The starting design was a 75-residue minibinder against an NADH dehydrogenase transcriptional regulator from Pseudomonadota. It paired one strand with a target strand and laid a helix across the neighboring hydrophobic surface. All structures and outcomes here were computed, and none was measured.

Target: MEKRLPGLDLDALRSFVTGMECGSFAQAALRLSRSTSAVSAQLKKLESQCGAALVTKQGRHLVLTAEGEKLMSYARRLLALNDETLRALQAERLTGEIHLGMQEDFGESLMPEILGQFKRHHPQVRIVARVDRNGPLRQALAEEALDLALLWQTEDSGSRAGPLPAGVDCAS

Starting binder: SPPAVVDRNGIGAYAVSRDGREVTLPPELRLAASLSAAEAARIEREYHDEMVELMVEQIAEVVRRIQEREERERQ

Backbone model:
């Protein structure tokens, strides 16, 4: 009695998600290195599989239909799992040390989970982390004291935290 | 009832490596005042999880580029 459900096309899901993030399927095509005709066909295939329109225009902007909104939530999770699966199968074994800076607003809310999740996936990589304001973080990047920083696009006005001590591993 | 309003238009954040590569992160999340506490908490958790996943991926990418550069320099 029960029949197998068809598989959703993951490439079409990627085009759909990217198009909505960019606000343009033409821009999604460029970002994904696909032709615009390929992206259009993928969207039509996806709408056929779902039995409903997923996207419509409101003026000059793309908007999700009700069905599109339902799909967006699931599409993000399916794509994340697809990408996680492929990374796991690559047998990647990263090693070494990275110096990470994070602006104060993000450091309190995100840093512990970022360090914890990263260490579970890459236990042989040591992260030396620091929390600071945008200015000091930019300076540390320029001085090559940091390899990567998470910043605001504009200057922040608040600051209270100094850098973490050198050698601090994931959140305690 | 109408869906909750979620506005992702705000001051953006980005990750930048010391070689100057940048990746824009999702903008600061603004939630409509009409959301229930449960709905707001769910949306904030999903946003938070997305930010964590993106940063974990960016850290791994930077480490990968460092290892590839060091390997080339040994040859």
């Amino acid at each position: 009695m029960e029949k197998r459900l068809p598989g959703l096309d993951l490439d079409a899901l990627r085009s759909f998600v990217t198009g909505m993030e960019c606000g343009s399927f033409a821009q999604a095509a460029l970002r994904l290195s696909r032709s615009t005709s390929a992206v259009s066909a993928q969207l039509k295939k996806l709408e056929s599989q779902c039995g409903a329109a997923l996207v419509t225009k409101q003026g000059r902007h793309l908007v999700l239909t009700a069905e599109g909104e339902k799909l967006m939530s699931y599409a993000r999770r399916l794509l994340a799992l697809n990408d996680e699966t492929l990374r796991a199968l690559q047998a990647e074994r990263l090693t070494g040390e990275i110096h990470l800076g994070m602006q104060e607003d993000f450091g309190e809310s995100l840093m512990p989970e970022i360090l914890g999740q990263f260490k579970r996936h890459h236990p042989q990589v040591r992260i030396v982390a620091r929390v600071d304001r945008n200015g000091p973080l930019r300076q540390a990047l320029a001085e090559e004291a940091l390899d990567l920083a998470l910043l605001w696009q504009t200057e922040d006005s608040g600051s209270r935290a100094g850098p973490l001590p050198a050698g601090v591993d994931c959140a305690s | 009832s109408p869906p909750a309003v979620v506005d992702r238009n705000g001051i953006g954040a980005y990750a930048v490596s010391r070689d100057g590569r940048e990746v824009t992160l999702p903008p600061e999340l603004r939630l409509a005042a009409s959301l229930s506490a449960a709905e707001a908490a769910r949306i904030e958790r999903e946003y938070h999880d997305e930010m964590v996943e993106l940063m974990v991926e960016q850290i791994a990418e930077v480490v990968r580029r460092i290892q590839e550069r060091e390997e080339r320099e040994r040859q």

Each mutant was made from, and compared with, the best design so far. Substituted residues are always the binder's, and their contact partners the target's.

The first mutant combined Y14H, A15V and H48F. Tyr14 had rested on Leu151, Trp152 and Gln153, Ala15 had grazed the target strand, and His48 had touched Leu110 and hydrogen-bonded to Glu113. Predicted affinity was about unchanged, so the starting design stayed. His14 hydrogen-bonded to Arg138 and Val15 met Leu148, while Phe48 lacked the Glu113 hydrogen bond. Gains and losses may have canceled.

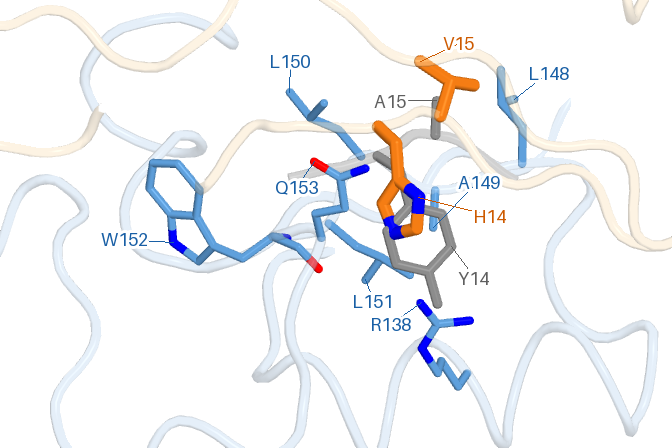
Y14H and A15V near target Arg138 and Leu148 to Gln153, with old side chains gray, new ones orange and target residues blue. The close-ups each come from a single predicted structure, whose polar contacts are dashed; the text follows the consensus of the predictions, so the two can differ.

Next came R18N, V52H and Q67Y. Arg18 had formed a salt bridge with Asp147, Val52 had sat against Glu113, Ile114 and Gln117, and Gln67 had hydrogen-bonded to Thr95's backbone. Predicted affinity decreased sharply. No reliable pose emerged, so a penalty for putting polar histidine against Ile114 is only a guess.

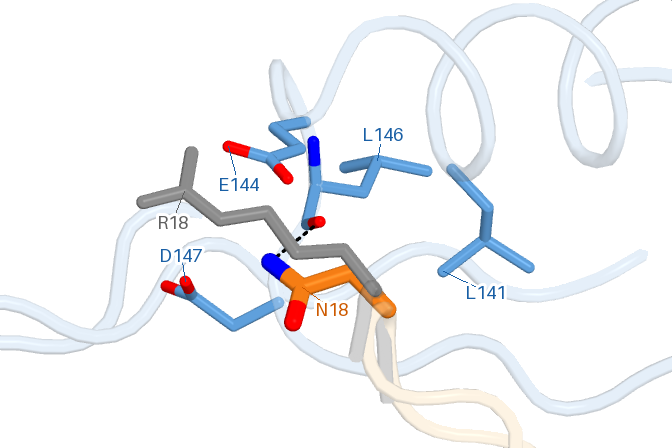
R18N with target Glu144, Leu146 and Asp147.

Y14W, Q58I and R64Y replaced the strand-pairing tyrosine, a glutamine grazing Leu148, and an arginine paired with Glu92. Predicted affinity held about level. In a shifted pose, Trp14 had no stable contact, but Ile58 reached Leu148 and Tyr64 reached Leu94, perhaps compensating through hydrophobic packing.

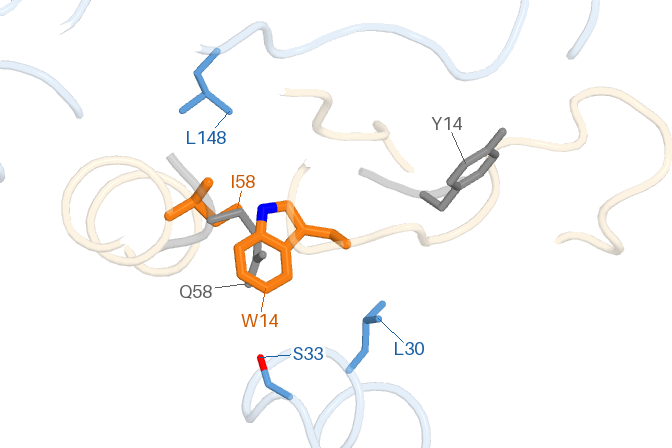
Y14W and Q58I with target Leu30, Ser33 and Leu148, the old binder overlaid on the new pose.

I11T, H48G and Q58R altered the residues facing Trp152, Leu110 and Glu113, and Leu148, respectively. Together they decreased predicted affinity. Arg58 leaned on Leu148, but Thr11 and Gly48 hardly reached the target, so lost packing at both sites was a likely cost.

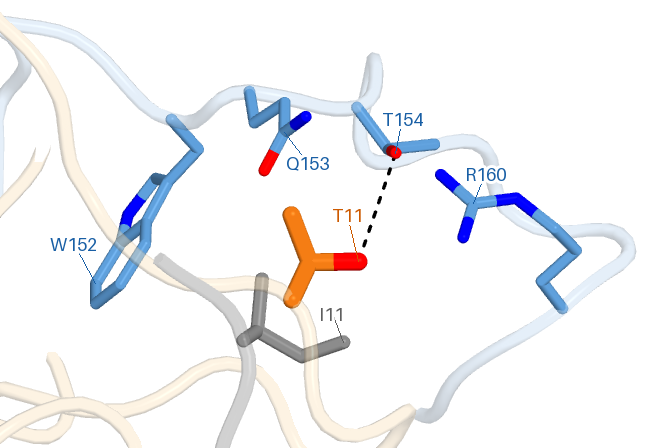
I11T beside target Trp152, Gln153 and Thr154.

P2L and V5K changed residues without stable contacts, while Y14V revisited the tyrosine lying over Leu151 to Gln153. Predicted affinity increased, making this the best design so far. Val14 kept the backbone hydrogen bond to Leu151 but left Trp152, and binder Val16 gained Leu141. Valine's preference for strands may have helped, though no substitution was tested alone.

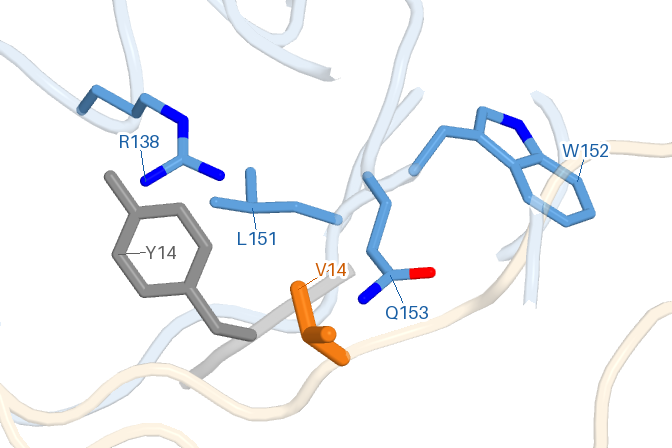
Y14V with target Arg138 and Leu151 to Gln153.

In S17G, T24K and E46L, the original residues had only brushed the target: Ser17 around Asp147, Thr24 at Gln153 and Glu46 at Arg77. Predicted affinity decreased. The pose moved, but the small contact changes explained little; glycine may have loosened the pairing strand.

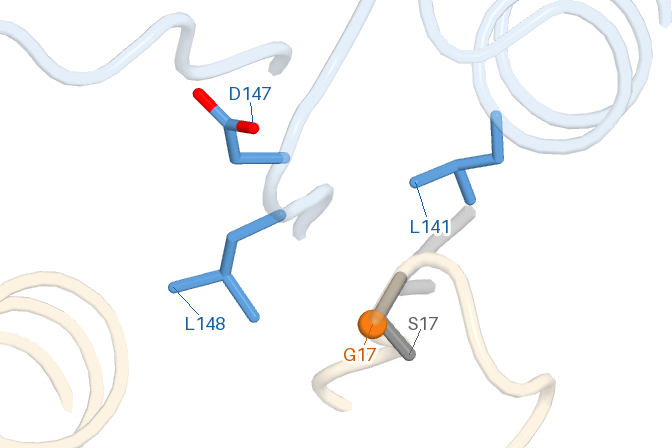
S17G near target Leu141, Asp147 and Leu148.

A15L enlarged an alanine grazing Leu148 and Ala149, alongside P27Y and L54F at positions without stable contacts. The result was a decrease in predicted affinity. Leu15 reached Leu148 and Leu150, but binder Ile59 lost Leu148 and binder Arg18 lost its hydrogen bond to Glu144. Added bulk possibly displaced existing contacts.

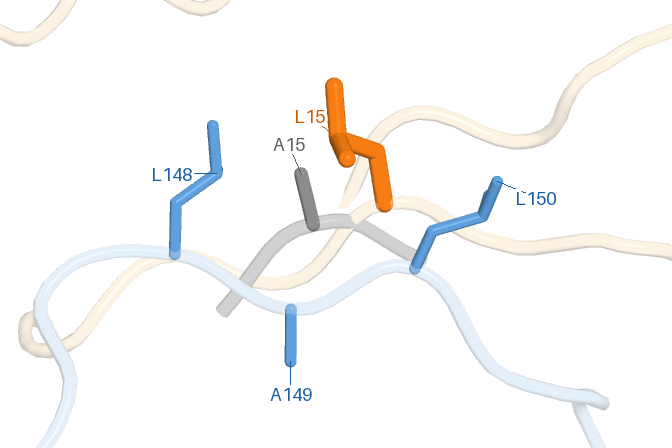
A15L beside target Leu148, Ala149 and Leu150.

G12R, A13P and R18Y came next. Gly12 had made a backbone hydrogen bond with Gln153, Ala13 had touched Phe106 and Trp152, and Arg18 had engaged Glu144, Leu146 and Asp147. Predicted affinity increased, and all three were carried forward. Arg12 and Pro13 kept their predecessors' contacts, while Tyr18 lost the salt bridge but retained the backbone bond to Asp147. As the pose shifted, binder Met51 gained Leu150 and binder Ile59 gained Ile127. Better helix seating or stiffening by proline could have contributed.

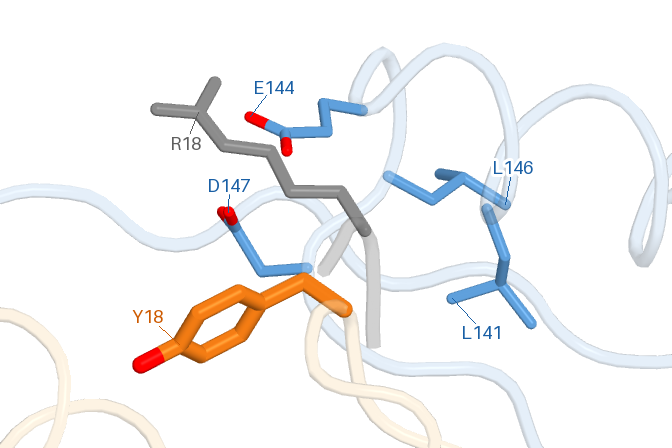
R18Y with target Glu144, Leu146 and Asp147.

Another mutant carried V16F, E53D and V63T. Val16 had touched Leu141 and Leu151, Glu53 had skimmed Arg77 and Gln117, and Val63 had nestled among Leu94, Ile98 and Val125. Predicted affinity decreased. Phe16 lost Leu151, Thr63 lost Ile98, and salt bridges to target Arg138 and Glu113 disappeared. Both hydrophobic sites probably suited valine better than a bulkier or more polar residue.

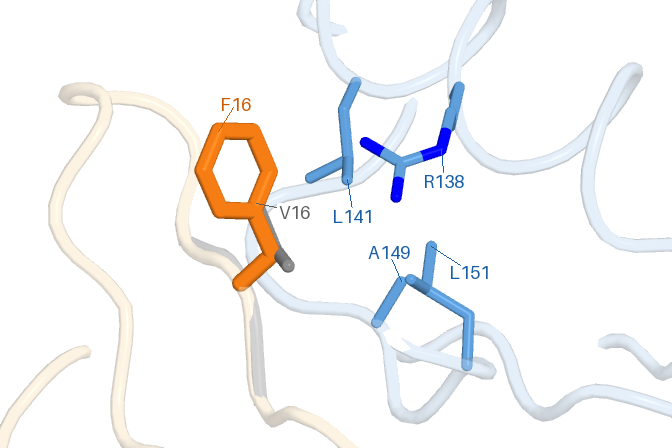
V16F among target Leu141, Ala149 and Leu151.

R12I, P13L and A60L changed the partners of Gln153, Phe106 and Trp152, and His122, respectively. A large decrease in predicted affinity followed. Ile12 and Leu13 kept those partners and Leu60 added Leu94 and Phe118, but binder Arg45 lost Glu113 and binder Met51 lost Leu150. The larger Leu60 may have wedged the helix out of position.

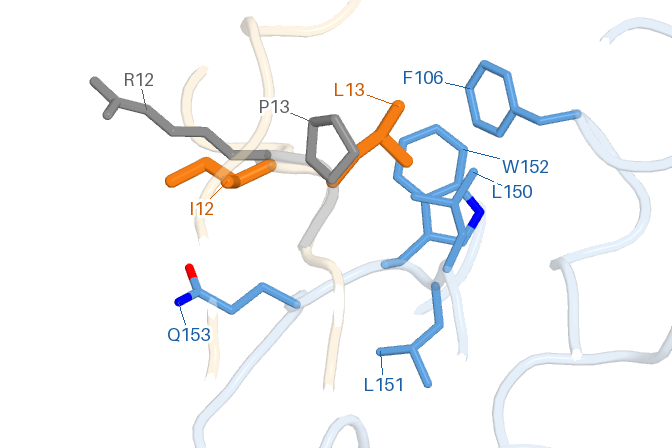
P13L and R12I near target Phe106, Trp152 and Gln153, the old binder overlaid on the new pose.

Then came R12K, T24S and R64W. Arg12 had bonded to Gln153's backbone, Thr24 had brushed Glu21 and Gln153, and Arg64 had paired with Glu92 while lying near target Arg87. Predicted affinity scarcely moved, and the substitutions were not kept. Lys12 preserved the backbone bond, Ser24 hydrogen-bonded to Arg76, and Trp64 met Leu94. New packing and less charge repulsion may have offset the lost salt bridge.

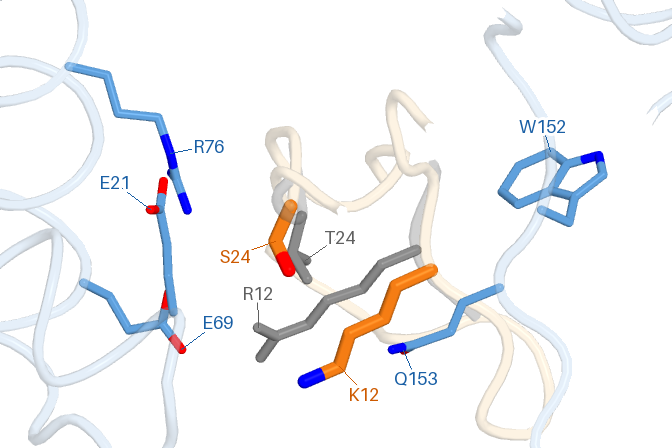
R12K and T24S with target Glu21, Arg76 and Gln153.

S17T, M51D and A60F replaced a serine skimming Asp147, a methionine against Leu110 and Leu150, and the alanine beside His122. Predicted affinity decreased steeply, and the binder could not be placed with confidence. Burying a charge among leucines and crowding position 60 were both plausible causes.

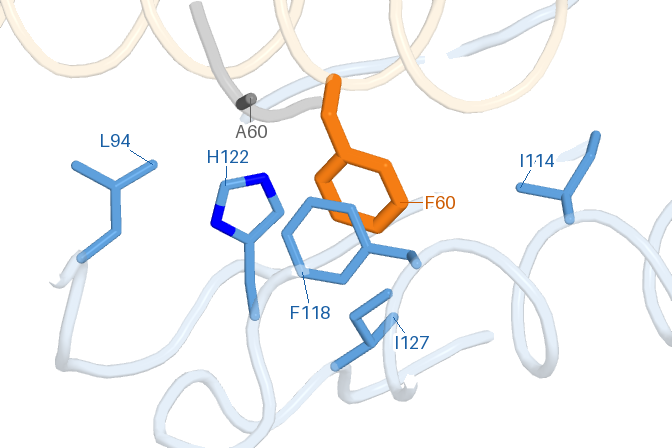
A60F near target Leu94, Phe118 and His122, the mutant overlaid on the earlier design's pose.

Among D19E, R21L and E22M, only the last replaced a stable contact, Glu22's salt bridge with Arg138. This mutant decreased predicted affinity. Met22 touched Gln153 and made a backbone hydrogen bond to Arg31, which apparently did not repay losing the charge pair and binder Met51's contact with Leu150.

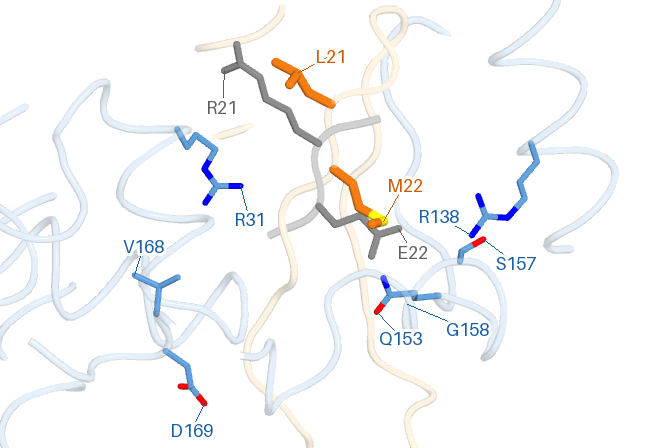
E22M and R21L with target Arg31, Arg138 and Gln153.

L25A, R45F and V62I followed. Leu25 had grazed Leu150, Arg45 had paired with Glu113, and Val62 had touched Ile98, Asp147 and Leu148. Predicted affinity decreased greatly. Neither Ala25 nor Phe45 held a contact, and Ile62 lost Asp147. The missing salt bridge may have mattered, as might altered packing within the binder.

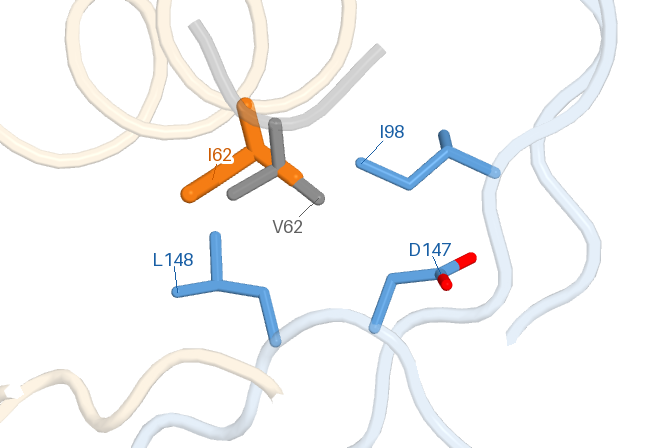
V62I beside target Ile98, Asp147 and Leu148.

V14M, S17K and M51L changed the valine on Leu151 and Gln153, the serine near Asp147, and the methionine spanning Leu110 and Leu150. There was a large decrease in predicted affinity. Met14 and Lys17 kept similar contacts, but Leu51 reached only Leu110, and the shifted pose lost the salt bridges to target Arg138 and Glu113. Branched leucine perhaps lacked methionine's reach, although the strand substitutions could also have been responsible.

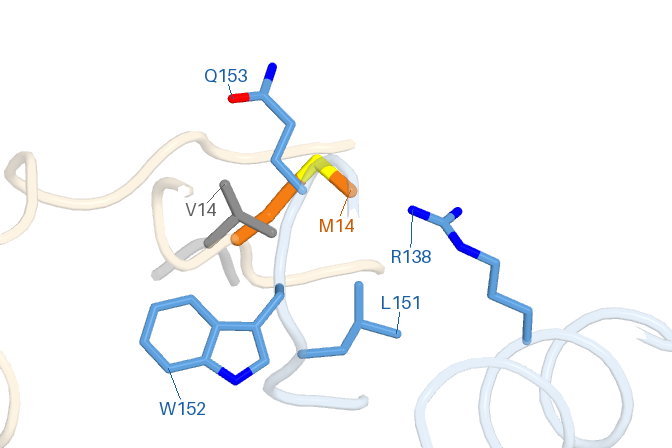
V14M with target Arg138 and Leu151 to Gln153.

The best design overall carried P2L, V5K, G12R, A13P, Y14V and R18Y. Its predicted affinity was greatly increased over the start, and its interface was modeled with confidence.

Final binder: SLPAKVDRNGIRPVAVSYDGREVTLPPELRLAASLSAAEAARIEREYHDEMVELMVEQIAEVVRRIQEREERERQ

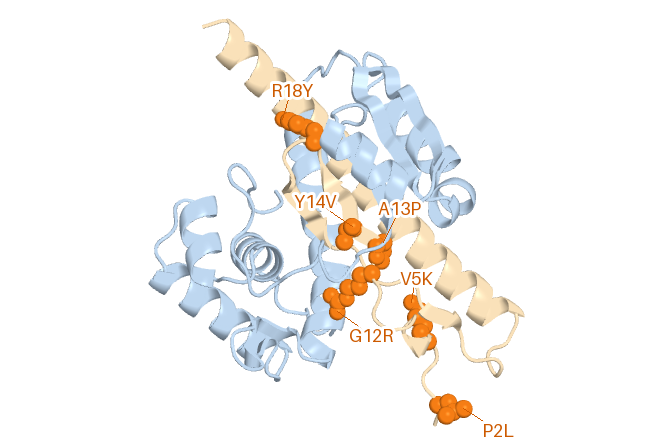
The final complex, target pale blue and binder pale orange, with side chains that differ from the start as orange spheres.

Against this target, the predictions favored backbone pairing from binder positions 12, 14, 16 and 18 to target Gln153, Leu151, Ala149 and Asp147. The preferred strand had compact valines at 14 and 16, with proline at 13 against target Phe106 and Trp152. On the helix, binder Met51, Val52, Met55, Val56, Ile59, Val62 and Val63 covered the hydrophobic surface, with a small alanine at 60. Salt bridges from binder Glu22 to Arg138 and binder Arg45 to Glu113 appeared worth keeping, whereas positions 48 and 64 tolerated aromatics.

Because substitutions always came in groups, individual blame remained uncertain. Still, the predictions disfavored mutants that added bulk at 16 or 60, put polar residues at 51, 52 or 63, introduced glycine at 17 or 48, or replaced Met51 even with leucine.